# Substitutions in a nanobody designed against a CPXCG motif-containing cysteine-rich protein

The target was a CPXCG motif-containing cysteine-rich protein from Planctomycetia.

Target sequence: MGDEKTFDTDGMYVCDHCGEEIVIPLDPMAGSHQDYVEDCPVCCHPSVIHVDWDDETARVWAESEQDRY

Starting nanobody (numbered sequentially along the chain): EVQLVESGGGLVQPGGSLRLSCAASGRIINILTEGWYRQAPGKGRELVAGINLYIDRIGYADSVKGRFTISRDNAKNTLYLQMNSLRPEDTAVYYCAFSLISIEGRVVYLRYYWGQGTLVTVSS

Modelled complex:
């Protein structure tokens, strides 16, 4: 595990529910604004992860997916 | 604020070795990743090797596995790339890069810093 290019643009989000800091891979080539859906690996609550790229900076934040079933 | 300076590039024969260094200066706190990237003429930039310091993981591009080794010297704030068994297709400008994080409330801010590059030419 971890023998690929997992560091290309690694980023991080803070879980909206439990507050854990979660490392995730980011892809700057996927557009200046990106959304991902995943469950927090610590508390298992679903999140929408938002990423905004601006040149050599990015902002990353998470929100609970309130209507996840 | 943060400056990265690469060194160690040059002209080398196929099968040869080079060791690249990346000296980091300035206010360096909260590093998430450090890495080496390369860009050959007419091609896009690609990741060669990287370290994620938050989860303590090292990764390599498939094309360099077994031949290149990334390492760092914490005391000197210096990142290294040992390149062995060099091939003509390794010819490129090599860049080091760091990503730094800051967290404000629930938002993570990432900032990437790049060096000016050092040319590696592998030719007979």
């Amino acid at each position: 595990m971890g023998d690929e290019k997992t560091f290309d643009t690694d980023g991080m989000y803070v879980c909206d529910h439990c507050g854990e800091e979660i490392v995730i891979p980011l892809d700057p080539m996927a557009g200046s604004h990106q959304d991902y859906v995943e469950d927090c690996p610590v508390c298992c609550h679903p999140s929408v992860i938002h990423v905004d790229w601006d040149d050599e900076t990015a902002r990353v934040w998470a929100e609970s997916e309130q209507d996840r079933y | 604020e943060v400056q990265l300076v690469e060194s160690g590039g040059g002209l080398v024969q196929p099968g040869g070795s080079l060791r690249l260094s990346c000296a980091a200066s300035g206010r360096i706190i909260n590093i998430l990743t450090e890495g080496w990237y390369r860009q050959a003429p007419g091609k896009g930039r690609e990741l060669v090797a990287g370290i994620n310091l938050y989860i303590d993981r090292i990764g390599y591009a498939d094309s360099v596995k077994g031949r290149f080794t990334i390492s760092r010297d914490n005391a000197k704030n210096t990142l290294y790339l040992q390149m062995n068994s060099l091939r003509p297709e390794d010819t490129a400008v090599y860049y080091c890069a760091f990503s730094l994080i800051s967290i404000e409330g629930r938002v993570v801010y990432l900032r990437y810093y790049w060096g000016q590059g050092t040319l590696v030419t592998v030719s007979s």

All structures, and all judgments of whether a substitution strengthened, weakened or preserved binding, came from computation rather than measurement.

(1) The first mutant carried V108->T in CDR3. V108 packed against target M12 and Y13 and formed a backbone-to-backbone hydrogen bond with target V60. With this substitution, binding was predicted to be far poorer than for the reference (the best design so far, here the starting one), and it was discarded. T108 kept the V60 bond, packed against M12 and V60, and hydrogen-bonded to the M12 backbone, but lost Y13. Binder I55 also lost target V23. Since threonine and valine are similar in shape, the likely cost was placing a hydroxyl in a nonpolar site.

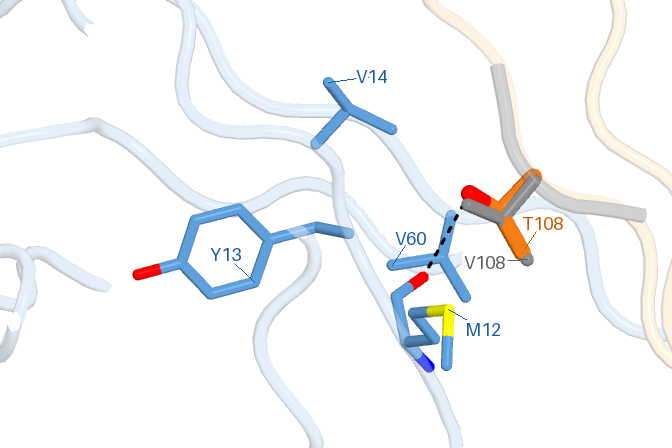
V108->T beside target M12, Y13, V14 and V60, with the old side chain in gray, the new one in orange and target residues in blue. The close-ups each come from a single predicted structure, whose polar contacts are dashed; the text goes by what most predictions agree on, which may be fewer bonds.

(2) Y109->K replaced a CDR3 tyrosine that lay against target R59. In silico, the mutant's affinity declined sharply relative to the reference, and it was rejected. No reliable bound structure emerged, so its contacts could not be assigned. An aromatic ring stacks well on arginine, whereas lysine may have given up that surface and brought two positive charges together.

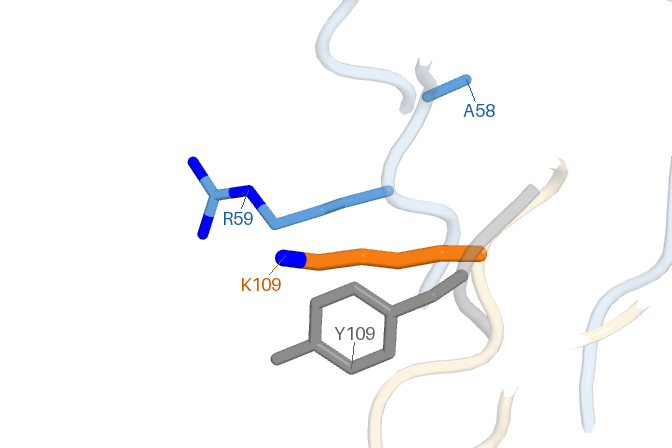
Y109->K, overlaid on the reference pose, near target A58 and R59.

(3) G50->K added a side chain at a CDR2 position that only grazed target F7. With the reference as the baseline, predicted affinity stayed about level, and G50 was kept. K50 formed a salt bridge with target D10, which binder L32 now also touched, while binder N52 and R57 both lost their packing on F7. The gains and losses may have canceled.

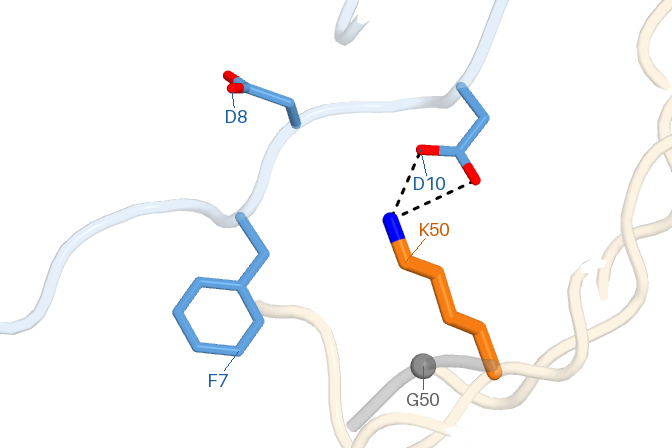
G50->K near target F7, D8 and D10.

(4) L110->S changed a CDR3 leucine that packed against target G11 and A58 and paired with the A58 backbone. The mutant's predicted interface was worse than that of the reference, so the leucine stayed. S110 preserved the backbone hydrogen bond but neither packing contact, and binder R111 lost target T57. Glycine and alanine leave room for a partner's side chain, and serine was probably too small and polar to fill it.

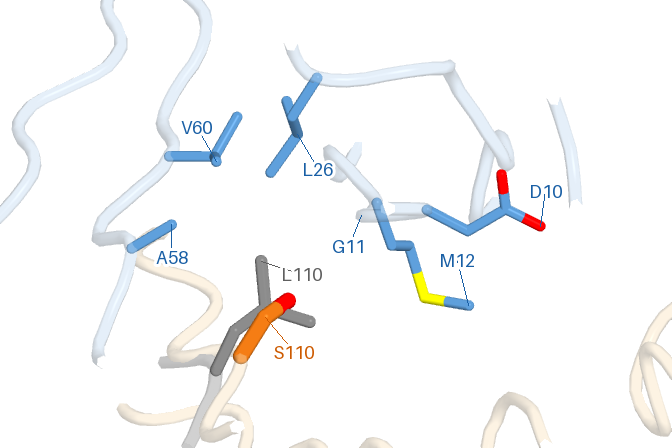
L110->S among target D10, G11, M12, L26, A58 and V60.

(5) L110->G removed the side chain from the same position over target G11 and A58. The modeled complex suggested much looser binding than for the reference, and the mutant was dropped. It could not be placed on the target with confidence. Like serine, glycine would leave the leucine's space empty, and its flexibility may also have destabilized the backbone pairing with A58.

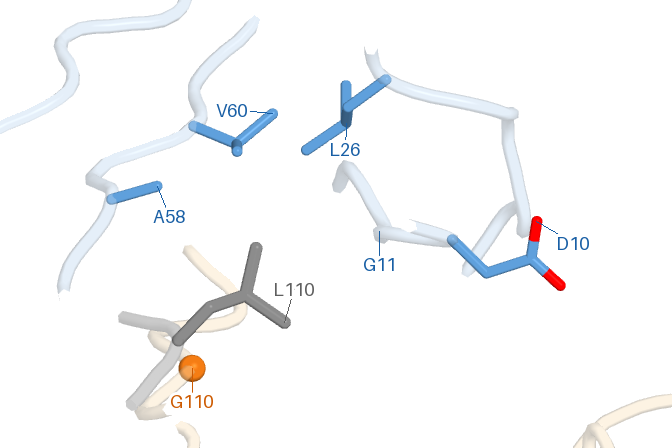
L110->G, overlaid on the reference pose, with target D10, G11, L26, A58 and V60.

(6) R57->W was made in CDR2, where the arginine rested on target F7. With tryptophan in place, binding was expected to be comparable, and the reference was unchanged. W57 also packed against F7 and gained no other partner. This contact with a target loop apparently needed no positive charge and drew no benefit from a large ring.

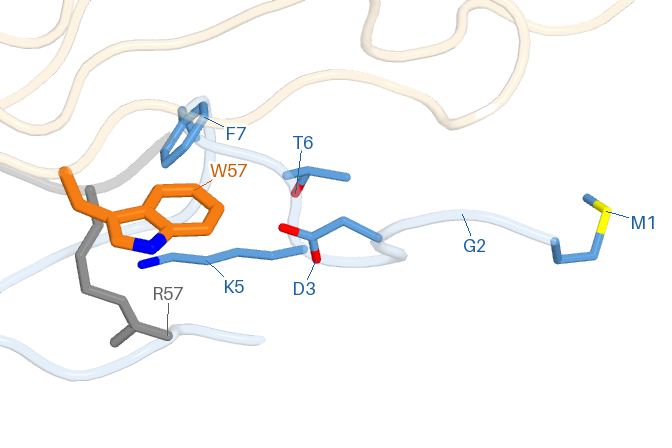
R57->W near the target's N-terminal residues, including K5, T6 and F7.

(7) I103->L exchanged isomers at a CDR3 position that packed against target V14 and E21. In silico, affinity fell far below that of the reference, and I103 was retained. The mutant yielded no dependable pose, so contacts could not explain the size of the drop. Isoleucine branches closer to the backbone than leucine, which may have mattered for the fit or for the shape of the loop.

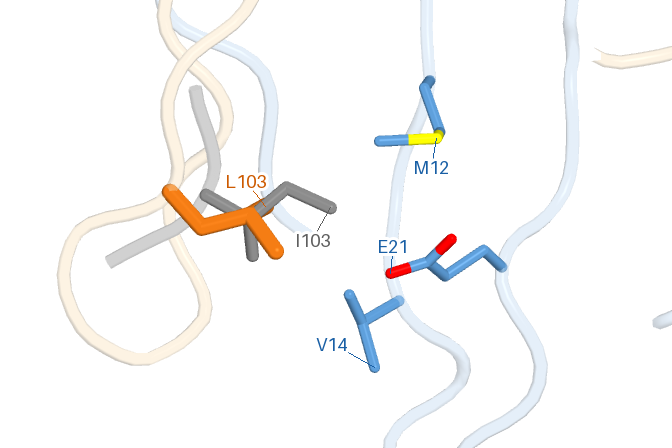
I103->L beside target M12, V14 and E21.

(8) L32->F enlarged a CDR1 residue that packed only against target G11. Against the reference, it raised predicted affinity, and the mutant became the new reference. F32 contacted target D10, G11, M12 and V23. Binder I103 also gained M12, while binder Y54 lost V23. Glycine leaves a strand's surface open, and the broad ring probably covered this patch more completely than leucine had.

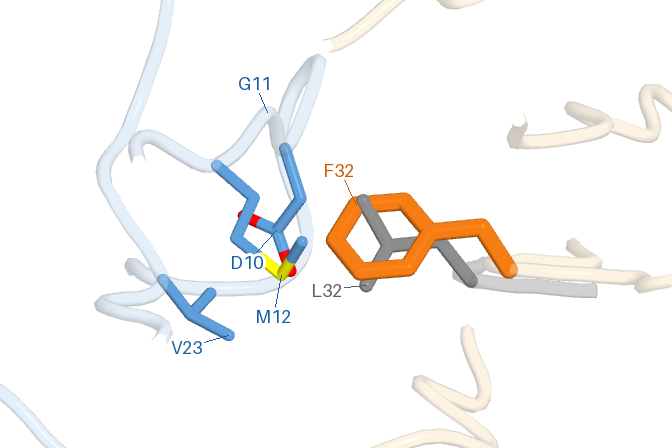
L32->F with target D10, G11, M12 and V23.

(9) R57->A shortened the CDR2 arginine lying against target F7. The predicted interface was about equal to that of the reference, now carrying F32, and the substitution was not adopted. A57 had no persistent contact with the target. Together with the tryptophan result, this implied that packing on F7 from this position contributed little.

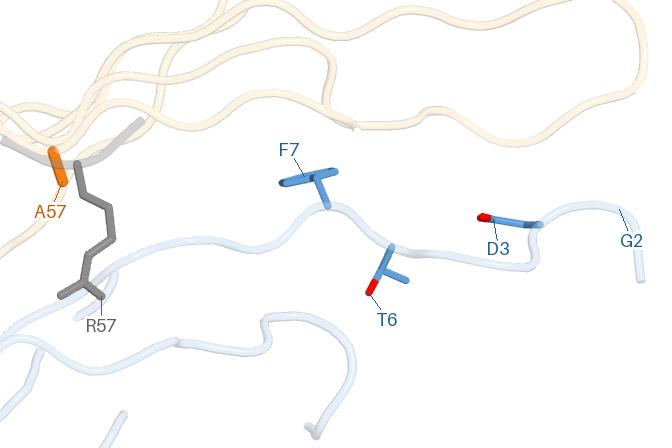
R57->A near target G2, D3, T6 and F7.

(10) V107->I added a carbon to a CDR3 residue that packed against target R59 and W61 in the reference. The modeled complex suggested essentially unchanged binding, and V107 was kept. I107 made only glancing contact with R59, V60 and W61. The position seemed to tolerate a slightly larger branched side chain without offering it a pocket to fill.

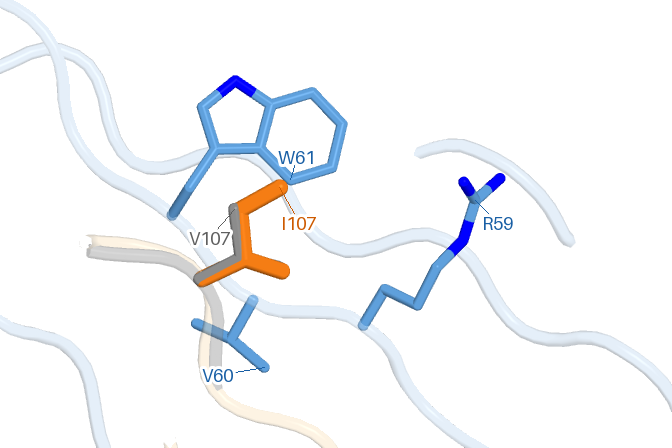
V107->I alongside target R59, V60 and W61.

(11) N52->K replaced a CDR2 asparagine that hydrogen-bonded to target D10. With lysine there, binding was predicted to be similar to that of the reference, which was retained. K52 formed a salt bridge with D10 and packed against it and F7. Binder Y37 gained a hydrogen bond to target D8, and binder Y54 engaged D10 but lost M12. The cost of stripping water from the charges, along with the lost M12 contact, may have offset the new interactions.

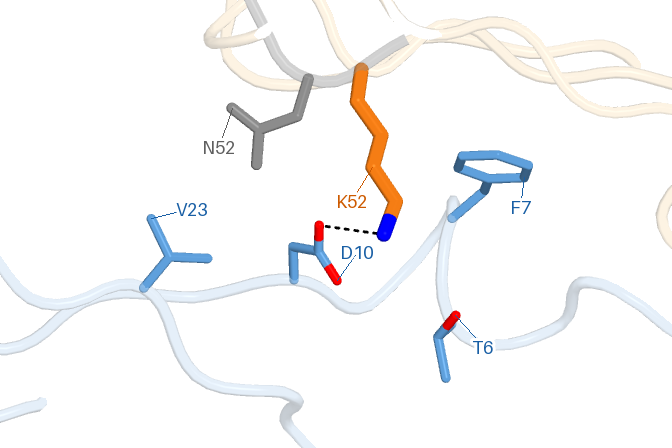
N52->K with target T6, F7, D10 and V23.

(12) R111->K changed a CDR3 arginine that packed against target T57. In silico, the mutant's affinity was on par with the reference, and it was not carried forward. K111 only brushed E56 and T57, so close packing here was probably dispensable. Both residues being positive, the role of charge went untested.

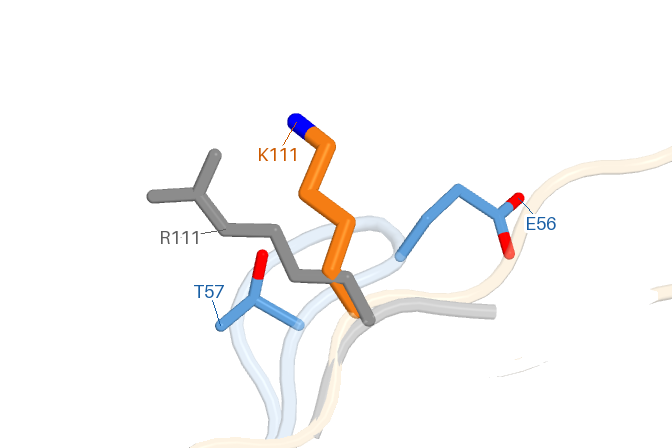
R111->K next to target E56 and T57.

(13) N52->Y put an aromatic residue in place of the CDR2 asparagine bonded to target D10. Measured against the reference only by prediction, affinity remained at baseline, and N52 stayed. Y52 hydrogen-bonded to D10 and packed against it and F7. Asparagine, lysine and tyrosine each supplied a polar partner for D10, which may explain why they were interchangeable.

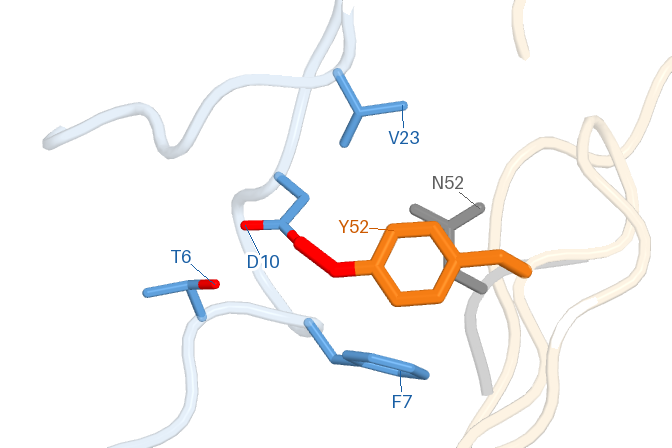
N52->Y with target T6, F7, D10 and V23.

(14) R57->K substituted another basic residue for the CDR2 arginine on target F7. The predicted interface was roughly as good as that of the reference, which was left in place. K57 made no lasting target contact, although binder Y37 gained packing on F7. The similar results for arginine, tryptophan, alanine and lysine suggested a peripheral position.

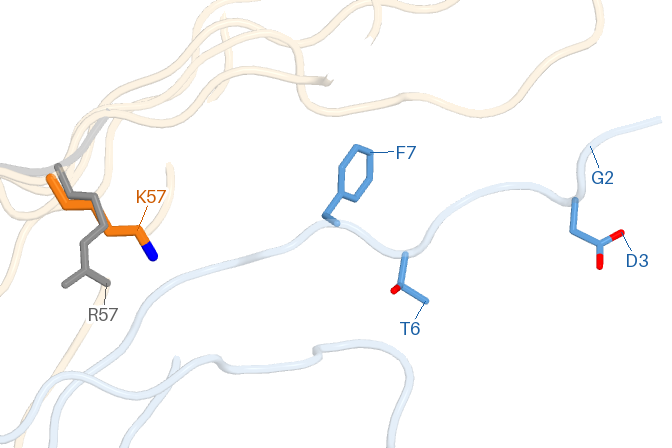
R57->K near target G2, D3, T6 and F7.

(15) Y112->F removed the hydroxyl from a CDR3 tyrosine. In the reference, Y112 packed against target T9 and W53, hydrogen-bonded to the D10 backbone and paired its own backbone with that of E56. The modeled complex suggested tighter binding, and the mutant became the reference. F112 lost the D10 bond, kept the other contacts and reached target L26. Binder L47, A61 and Y109 gained target T9, F7 and T57, respectively, while F32 lost V23. Without its hydroxyl, the ring probably settled better into a largely nonpolar pocket, outweighing the lost bond.

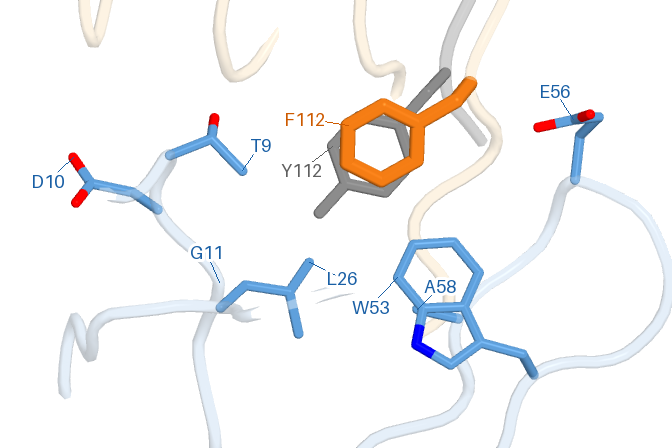
Y112->F among target T9, D10, G11, L26, W53, E56 and A58.

(16) F112->S replaced the ring that packed against target T9, L26 and W53 with a small polar side chain. With this substitution, binding was expected to be far poorer, and F112 was retained. S112 kept only the backbone bond to E56, and the nanobody shifted on the target. Binder L47 lost target D8 and T9, and binder A61 lost F7. The ring, present in both tyrosine and phenylalanine, probably anchored the pose.

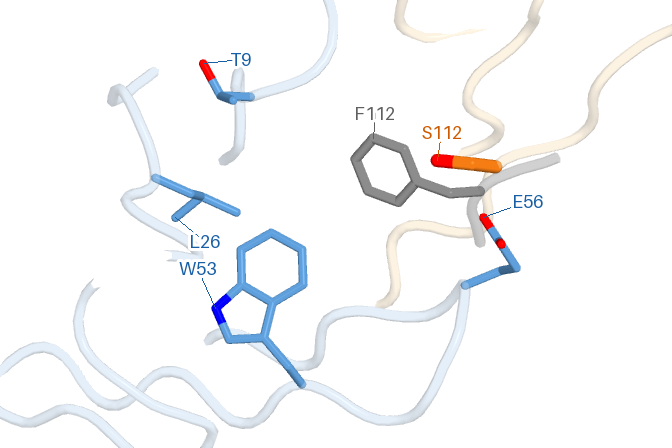
F112->S with target T9, L26, W53 and E56.

The best design overall carried L32->F and Y112->F. Its interface was modeled with confidence, and its predicted binding was far better than that of the starting nanobody.

Final sequence: EVQLVESGGGLVQPGGSLRLSCAASGRIINIFTEGWYRQAPGKGRELVAGINLYIDRIGYADSVKGRFTISRDNAKNTLYLQMNSLRPEDTAVYYCAFSLISIEGRVVYLRFYWGQGTLVTVSS

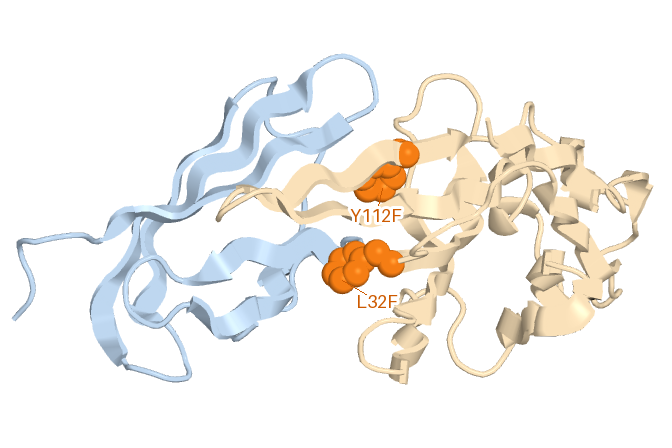
The final complex, with the target in pale blue, the nanobody in pale orange and the side chains changed by L32->F and Y112->F as orange spheres.

The predictions favored a binder whose CDR3 ran along the target's E56 to V60 segment, with the backbones of V108, L110 and F112 hydrogen-bonded to target V60, A58 and E56. These bonds were not enough alone, since they survived in mutants that fared worse. The same positions needed nonpolar side chains: valine at 108 against target M12 and Y13, leucine at 110 over G11, and phenylalanine at 112 among T9, L26 and W53. The predictions also favored phenylalanine at binder position 32 over target D10, G11 and M12, tyrosine at 109 against R59, and isoleucine at 103, which finally lay on M12.

Binder positions 50, 52, 57, 107 and 111 tolerated the substitutions tried, and new salt bridges to target D10 brought no predicted gain. Other final contacts, including those of binder L47, Y54 and R106, were not tested by substitution. The changes to avoid, by these predictions, were a hydroxyl at 108, small side chains at 110 or 112, lysine facing target R59, and leucine in place of I103.